Target: DUF1643 domain-containing protein, from *Clostridium*.

Target sequence: MGVIRYPKYTQRDLSRSLFDIKSDRCFKLSISLSRVKKNKVLIIGRNPKRLEDDSCNNVTKRIVKFLRAKEEYGNYISTVEMVNLFVVYDFEEVQYNKGYRNFICGNEDNFEIEGKRIKNDDVIKQAIEESSEIILAWGEPIKGIESLYNERIEKVLKILRECLIDSNEEKNIYTIGDLSVKGYPKHPLAWSFRDAVKVY

Binder starting sequence: SNYDADNVYVEIGPLKTKRGLKYLVFIKDIKTDKTVEAYNPTLKRLEELIEETKDEKLKRKLQEALEKQLEKMQ

Predicted structure:
């Protein structure tokens, strides 16, 4: 018996995703689950995981399975999207240089993908603007980059607050289960089906 | 690509990952010092990138940056 059986997604199912193969980064994962339903759920996580990875660390597959199992979500969801504090699949210690820190955040000035300027924070902002159901799920800081991790959270929360102020539409901001003692939402690997969906 | 080889410089540094040694390759605009292209290849993929590069000036800049980085690692 294998470790975990995972759904297989077609290129069409993932067509709204923003991968950058050259730099091995993912700025947005977008998974179409239904073409007739209209509800989108946005997850704001820590960093992307590779879709073809069948390890127990496959965060994307946990998110989809969790949401499909919830009565309030699984029957109505057309799209699950994930944006993240960081855009790299893997980390090294950030003492290497400032270029590496900018690289993992995905916010380099004038960086382009196929002729279009792309910054992670602009992708996050647009995803928030286009969503009414948002789950915060980045987890506790990665050892060795705690300061950068918290700076990323503060920036994303600022974007979120600004989008809430500017929006004509109500947005629901949730976490799964309780925040940690230090105020971090659970990473999807820590989600339990017993955890309540809580207002943030 | 949307840049002129005369107007960019190349930086290459190592990146140790869980999947092995890779390289961060940054192509930067000389005037603004801003990154216009970034790659995260293995050495083999980087050598292929250099060979596939048609602009001779850019190819030379990539080759020089790689040689410099490899010398530092000896």
């Amino acid at each position: 018996m294998g470790v975990i059986r995972y759904p297989k997604y077609t290129q069409r199912d993932l067509s709204r995703s923003l991968f950058d193969i050259k730099s091995d980064r993912c700025f947005k994962l977008s998974i179409s689950l239904s073409r007739v339903k209209k509800n989108k759920v946005l997850i704001i996580g820590r960093n992307p995981k590779r879709l073809e990875d069948d390890s127990c660390n496959n965060v994307t597959k946990r998110i989809v399975k969790f949401l499909r199992a919830k009565e309030e979500y699984g029957n109505y969801i057309s799209t699950v999207e994930m944006v993240n504090l960081f855009v790299v699949y893997d980390f090294e210690e950030v003492q290497y240089n400032k270029g590496y820190r900018n690289f993992i955040c995905g916010n380099e000035d004038n960086f382009e993908i196929e002729g279009k300027r792309i910054k992670n924070d602009d992708v996050i902002k647009q995803a928030i603007e286009e969503s009414s159901e948002i789950i915060l799920a980045w987890g506790e800081p990665i050892k060795g980059i705690e300061s950068l991790y918290n700076e990323r959270i503060e920036k994303v929360l600022k974007i979120l607050r600004e989008c809430l102020i500017d929006s004509n539409e109500e947005k629901n901001i949730y976490t799964i289960g309780d925040l940690s003692v230090k105020g971090y939402p659970k990473h999807p690997l820590a989600w339990s089906f017993r955890d309540a969906v809580k207002v943030y | 690509s949307n840049y002129d080889a005369d107007n960019v410089y190349v930086e290459i540094g190592p990146l140790k990952t869980k999947r092995g040694l890779k390289y961060l390759v940054f192509i930067k605009d000389i005037k603004t010092d801003k990154t216009v292209e970034a790659y995260n290849p293995t050495l083999k993929r980087l050598e292929e990138l250099i060979e596939e590069t048609k602009d001779e000036k850019l190819k030379r800049k990539l080759q020089e940056a790689l040689e410099k980085q490899l010398e530092k690692m000896q």

The structures and the binding effects described here, plausible as they may be, are all computed predictions, not measurements.

### Variant 1: position 36

The first variant makes a single swap in the starting design, which serves as the baseline: V to F at position 36. This residue sits on the binder's third strand, and V36 has no lasting contact with the target. The swap puts a large aromatic ring where a small aliphatic side chain was.

The variant is predicted to weaken binding, and the baseline stays as it is. The model does not settle on a placement for the altered binder, so there are no new contacts to read. The added bulk of the ring may be poorly accommodated here, but the contacts alone do not explain the result.

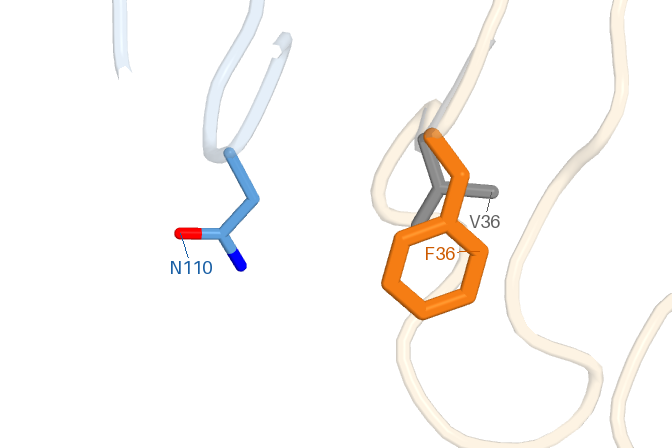
V to F at position 36, with the old side chain in gray, the new one in orange and target residue N110 in blue; the variant is laid onto the baseline's pose. In every panel, a dashed line is a polar contact in that particular model; the text goes by what most predictions agree on, which may be fewer bonds.

### Variant 2: positions 38 and 41

Two swaps on the third strand come together: A to I at position 38 and P to L at position 41. In the baseline, A38 only grazes the target's K22, S23 and F111, while P41 makes no steady contact.

This variant is predicted to strengthen binding, and it becomes the new baseline. I38 now lies against the target's S23, F103, E108 and F111. L41 still touches nothing consistently. Elsewhere, the backbone of binder G13 gains a hydrogen bond to Y100, and the side chain of binder N40 gains one to the backbone of S23. The larger nonpolar side chain at 38 probably helps by covering the two phenylalanines, though the swaps are not tested apart.

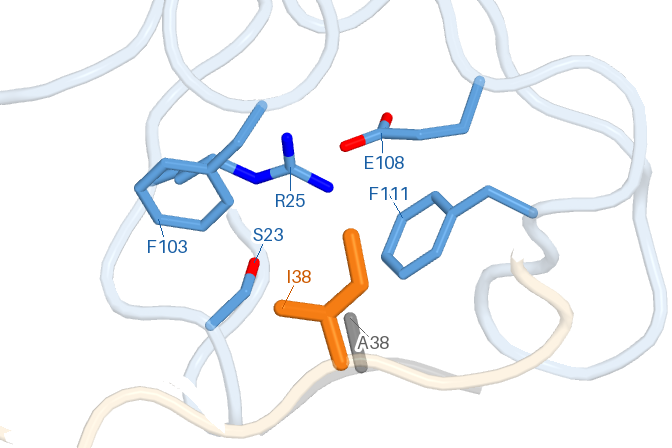
A to I at position 38, with target residues S23, R25, F103, E108 and F111.

### Variant 3: positions 15 and 24

This variant reshapes two nonpolar residues: L to V at position 15, on the first strand, and L to M at position 24, on the second. L15 lightly touches the target's F91, Y100 and F103. L24 makes fuller contact with Y100 and F103.

By the model, the variant is much less likely to bind, and the baseline is kept. No reliable placement emerges, so the fate of each contact is unknown. V is smaller than L and M is more flexible, and either change could loosen the fit against the target's aromatic residues. The pair does not show which swap matters more.

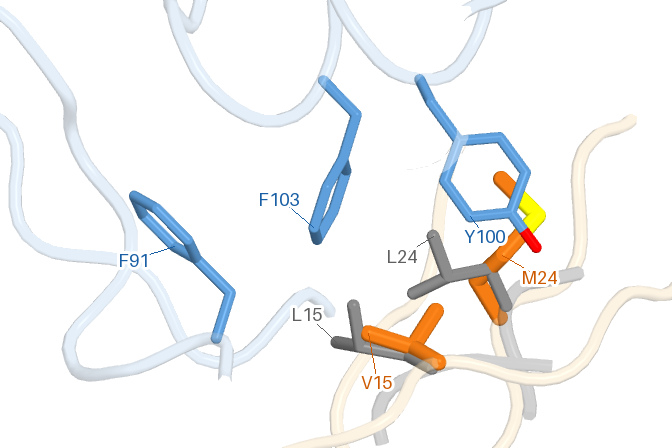
L to V at position 15 and L to M at position 24, with target residues F91, Y100 and F103; the variant is laid onto the baseline's pose.

### Variant 4: position 38

Position 38 is changed again, this time alone: I to F. In the baseline, I38 rests against S23, F103, E108 and F111 of the target, a setting that is partly aromatic and partly polar.

The swap is predicted to diminish binding by a large margin, so I38 stays in the baseline. With F38, the model finds no placement it can trust. Both side chains are nonpolar, so loss of greasy character is not the likely cause; the size and flatness of the ring may suit this spot less well than the compact, branched isoleucine.

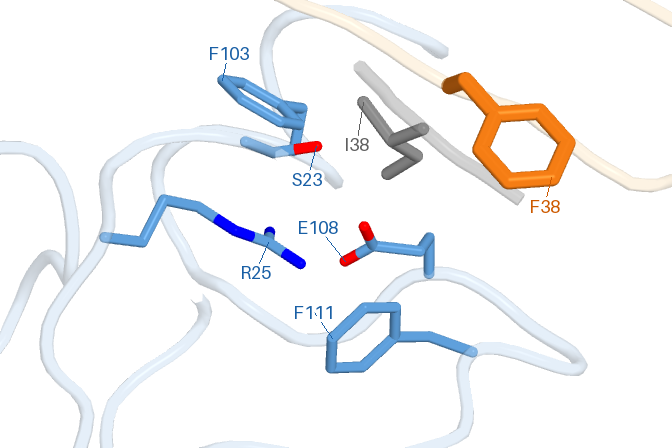
I to F at position 38, with target residues S23, R25, F103, E108 and F111.

### Variant 5: position 39

One swap is made next door on the third strand: Y to D at position 39. Y39 lies along the target's K22, so the change trades a broad aromatic side chain for a short, negatively charged one facing a positive residue.

The variant is predicted to weaken binding greatly, and the baseline is unchanged. The predicted complex is too uncertain to supply new contacts. Opposite charges ought to attract, so charge alone does not account for the loss. A likelier reason is that D is too small to replace the surface the tyrosine offers to K22.

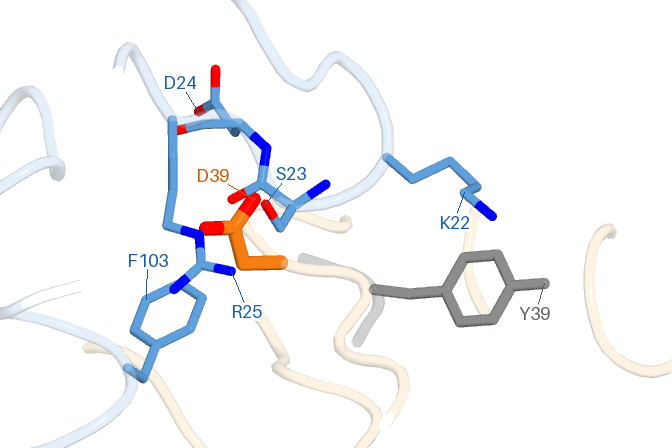
Y to D at position 39, with target residues K22, S23, D24, R25 and F103; the variant is laid onto the baseline's pose.

### Variant 6: positions 24 and 36

Two strand positions change together: L to Y at position 24 and V to I at position 36. L24 packs against the target's Y100 and F103, whereas V36 has only a passing contact with N110.

This pair is much less likely to bind, by the model, and is not carried forward. Neither new side chain can be assigned contacts, because the pose is not confidently predicted. Tyrosine is larger than leucine and brings a polar hydroxyl group, which may fit poorly in a nonpolar contact. Since position 36 changes as well, the loss cannot be pinned on either swap.

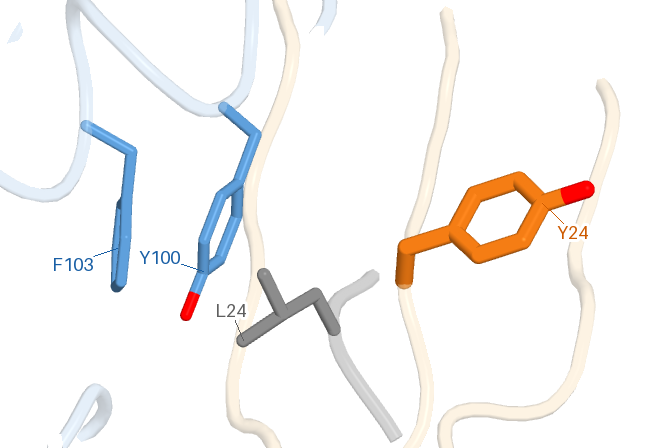
L to Y at position 24, with target residues Y100 and F103.

### Variant 7: positions 38 and 40

This variant combines I to L at position 38 with N to Q at position 40, both on the third strand. I38 contacts S23, F103, E108 and F111. N40 pairs backbone to backbone with the target's K22, its side chain hydrogen-bonds to the backbone of S23, and it also lies against S23, D24 and F103.

The variant is predicted to weaken binding, and the baseline stands. Here the new contacts are visible. L38 keeps S23, F103 and F111 but loses E108; Q40 keeps both hydrogen bonds but no longer reaches F103. Binder P14 gains contact with Y100. Meanwhile, two salt bridges disappear, binder K22 with target D24 and binder K34 with target D109. Losing these charge pairs is a plausible reason for the drop, though the two swaps remain entangled.

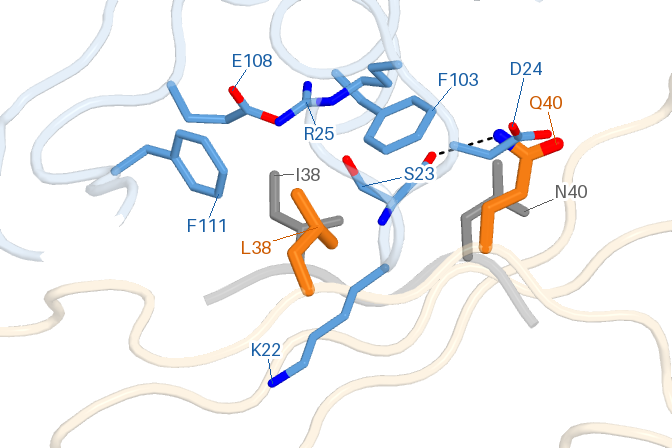
I to L at position 38 and N to Q at position 40, with target residues K22, S23, D24, R25, F103, E108 and F111.

### Variant 8: positions 15 and 16

Two neighbors on the first strand change: L to F at position 15 and K to H at position 16. L15 makes light contact with F91, Y100 and F103. K16 pairs backbone to backbone with the target's E92 and forms a salt bridge with E93.

The variant is predicted to boost binding by a large margin and becomes the new baseline. F15 now packs against V94, Y100 and F103, while H16 merely brushes D90, E92 and E93. Some contacts are given up: the hydrogen bond from the backbone of G13 to Y100, and the one from the side chain of N40 to the backbone of S23. The larger aromatic surface at 15 may outweigh these losses, but the swap at 16 is never separated from it.

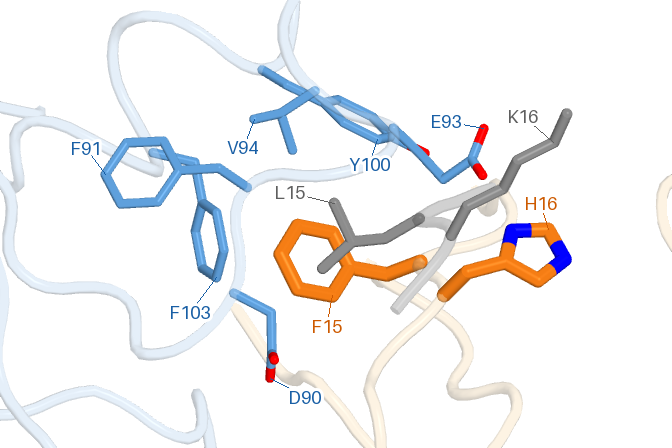
L to F at position 15 and K to H at position 16, with target residues D90, F91, E93, V94, Y100 and F103.

### Variant 9: positions 16 and 40

The swaps are H to R at position 16 and N to D at position 40. H16 lightly touches D90, E92 and E93. N40 pairs backbone to backbone with K22 and lies against S23, D24 and F103.

By the model, this variant is far less likely to bind, and the baseline holds. R16 settles against E93, a reasonable partner for a positive side chain. D40 keeps its backbone pairing with K22 and its contacts with S23 and D24, but loses F103. It also places a negative charge close to the negative D24, and that repulsion is a likely contributor. With both positions changed, the cause is not isolated.

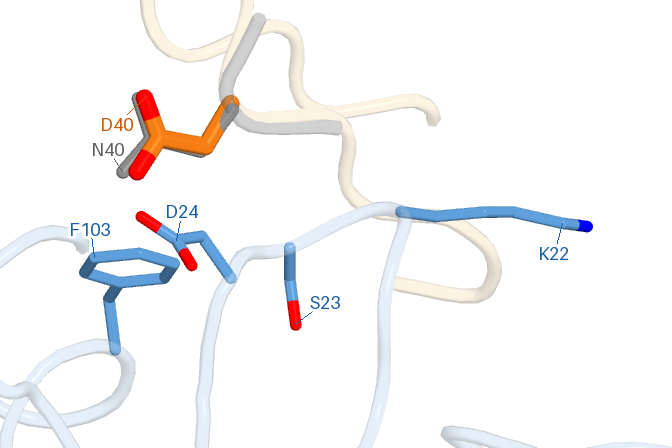
N to D at position 40, with target residues K22, S23, D24 and F103.

### Variant 10: position 36

V to F at position 36 is tried once more, now on a baseline that carries F15, H16, I38 and L41. V36 still makes no steady contact with the target.

The swap is predicted to weaken binding greatly, and V36 is retained. Once again the model offers no dependable pose. The valine touches nothing that could be lost, so the contacts do not explain the result; the bulk of the phenylalanine remains only a possible cause.

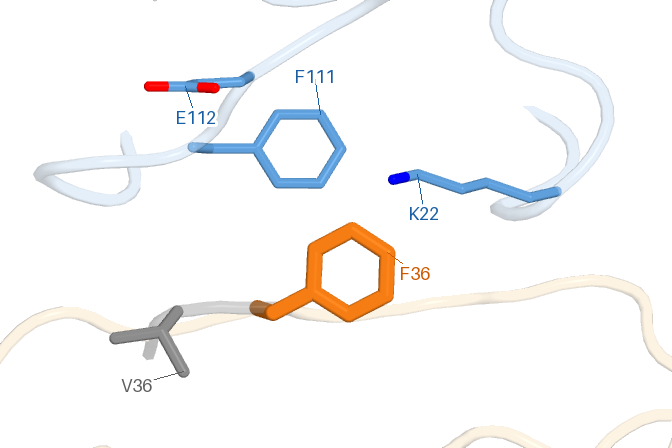
V to F at position 36, with target residues K22, F111 and E112; the variant is laid onto the baseline's pose.

### Variant 11: positions 15 and 38

This variant joins F to P at position 15 with I to W at position 38. F15 packs against V94, Y100 and F103, and I38 against S23, F103, E108 and F111, so both swaps fall on nonpolar contacts.

A large drop in binding is predicted, and the baseline does not change. No confident arrangement is available for either new residue. Proline removes the aromatic ring at 15, while tryptophan is much bulkier than isoleucine at 38. Either could disturb the interface, and the variant does not tell them apart.

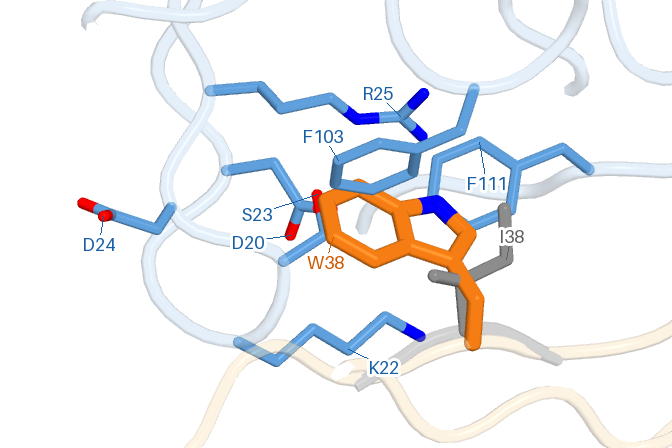
I to W at position 38, with target residues D20, K22, S23, D24, R25, F103 and F111; the variant is laid onto the baseline's pose.

### Variant 12: position 69

The single swap here is Q to M at position 69, on the binder's second helix. Q69 has no steady contact with the target, so the change exchanges a polar side chain for a nonpolar one away from the interface.

Even so, the variant is predicted to diminish binding by a wide margin, and Q69 stays. The placement of the binder becomes uncertain. Nothing in the contacts accounts for this.

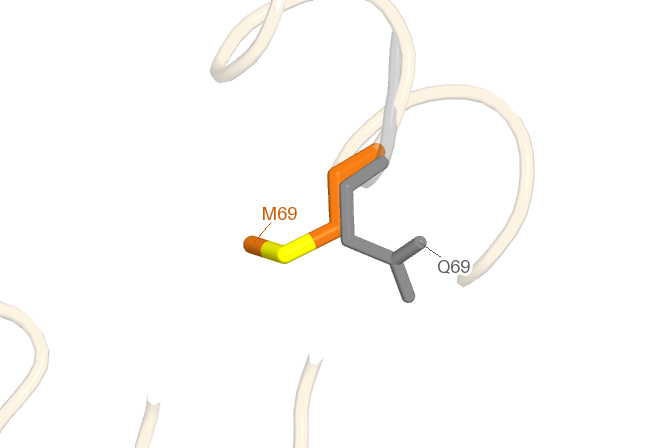
Q to M at position 69, where no target residue is close enough to be drawn; the variant is laid onto the baseline's pose.

### Variant 13: positions 14 and 38

P to K at position 14, on the first strand, is paired with I to F at position 38. The backbone of P14 hydrogen-bonds to the target's Y100, and I38 holds its contacts with S23, F103, E108 and F111.

The pair is much less likely to bind, by the model, and the baseline is kept. The binder is now placed differently on the target. K14 grazes L164 and I165, and F38 makes no steady contact. The established nonpolar contacts of I38 are therefore gone, which probably matters, but the two swaps cannot be judged separately.

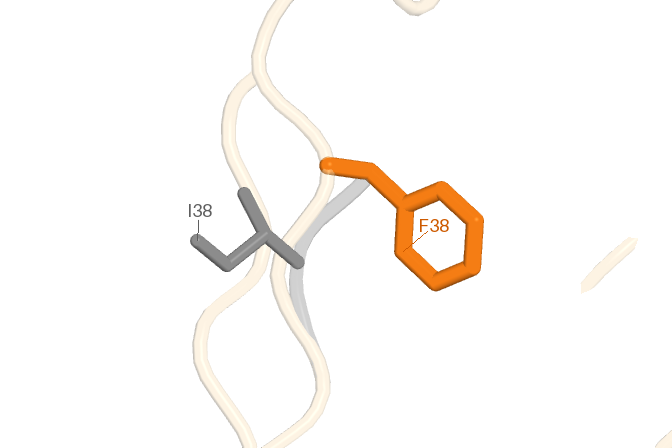
I to F at position 38, where no target residue is close enough to be drawn; the old binder is laid onto the new pose.

### Variant 14: position 14

Position 14 now changes alone, P to V. In the baseline, the backbone of P14 hydrogen-bonds to Y100 of the target.

This swap is predicted to strengthen binding, and the variant becomes the new baseline. V14 itself has only slight contact with N97 and Y100. Its neighbors shift more: F15 and T17 both gain contact with E93, while F15 gives up Y100 and T17 gives up D90. Binder K22 also no longer sits close to the target's R50. Relief of that repulsion between like charges may be part of the gain.

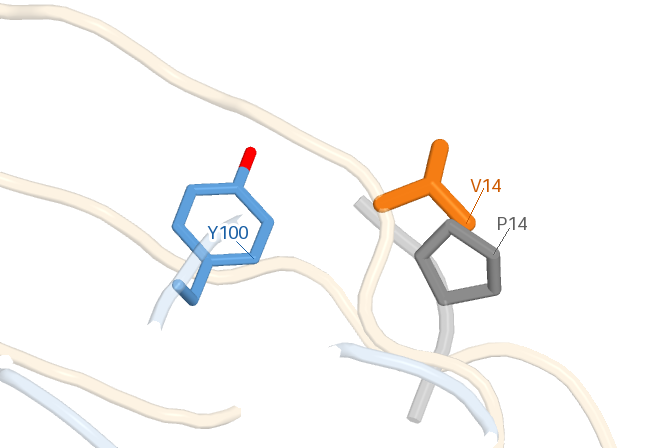
P to V at position 14, with target residue Y100.

### Variant 15: positions 13 and 39

The swaps are G to I at position 13, on the first strand, and Y to E at position 39, on the third. G13 barely meets Y100, and Y39 lies along the target's K22.

The variant is predicted to weaken binding greatly, so the baseline is not replaced. I13 packs against N97 and G99, and E39 still contacts K22. H16 gains a hydrogen bond and packing with E93, and the side chain of N40 regains its hydrogen bond to the backbone of S23. However, F15 loses N97 and F103, and H16 loses Y96. The loss of aromatic contact between F15 and F103 is a likely cost, though neither swap is isolated.

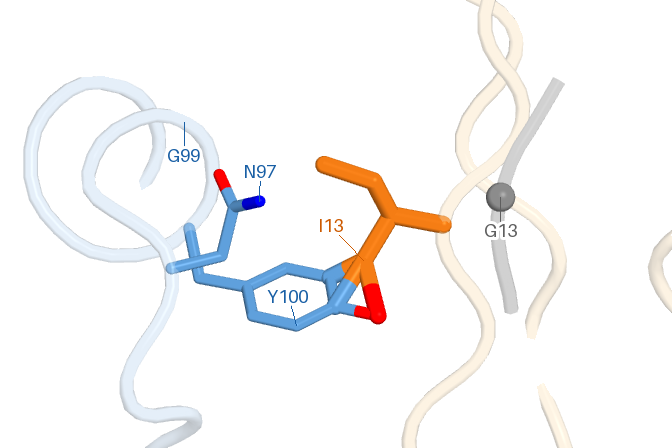
G to I at position 13, with target residues N97, G99 and Y100.

### Final design

The baseline left standing is the overall best. It differs from the starting design by V14, F15, H16, I38 and L41, and is predicted to bind far better.

Final binder sequence: SNYDADNVYVEIGVFHTKRGLKYLVFIKDIKTDKTVEIYNLTLKRLEELIEETKDEKLKRKLQEALEKQLEKMQ

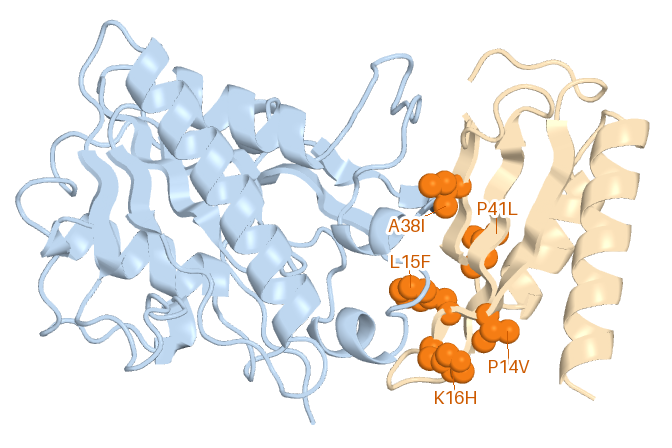
The whole final complex, with the target in pale blue, the binder in pale orange and the side chains that differ from the start as orange spheres.

### What this target wants from a binder

The predictions favor a nonpolar core facing the target's Y100, F103 and F111. Position 38 favors a medium-sized, branched aliphatic side chain: I is preferred to A in a paired swap, F fails alone, and L and W fail in pairs. Position 15 favors a large aromatic, with F arriving in the strongest gain, though alongside H16. Leucine at 24 is best left in place, since M and Y both appear only in losing pairs.

Around this core, charges should be matched. Binder K22 pairs with target D24, E37 with target K22, and K18 with E92. Y39 suits the target's K22 better than D does; E loses only in company with another swap. N40 fits beside S23 and D24, where an added negative charge is a risk. At position 14, V is favored over P.

What to avoid, by these predictions, is a bulky aromatic at 38 or 36 and a negative charge near D24. Distance from the target is no guarantee of freedom either: swaps at 36 and 69 are predicted to be costly although neither residue holds a steady contact, and the reason remains open.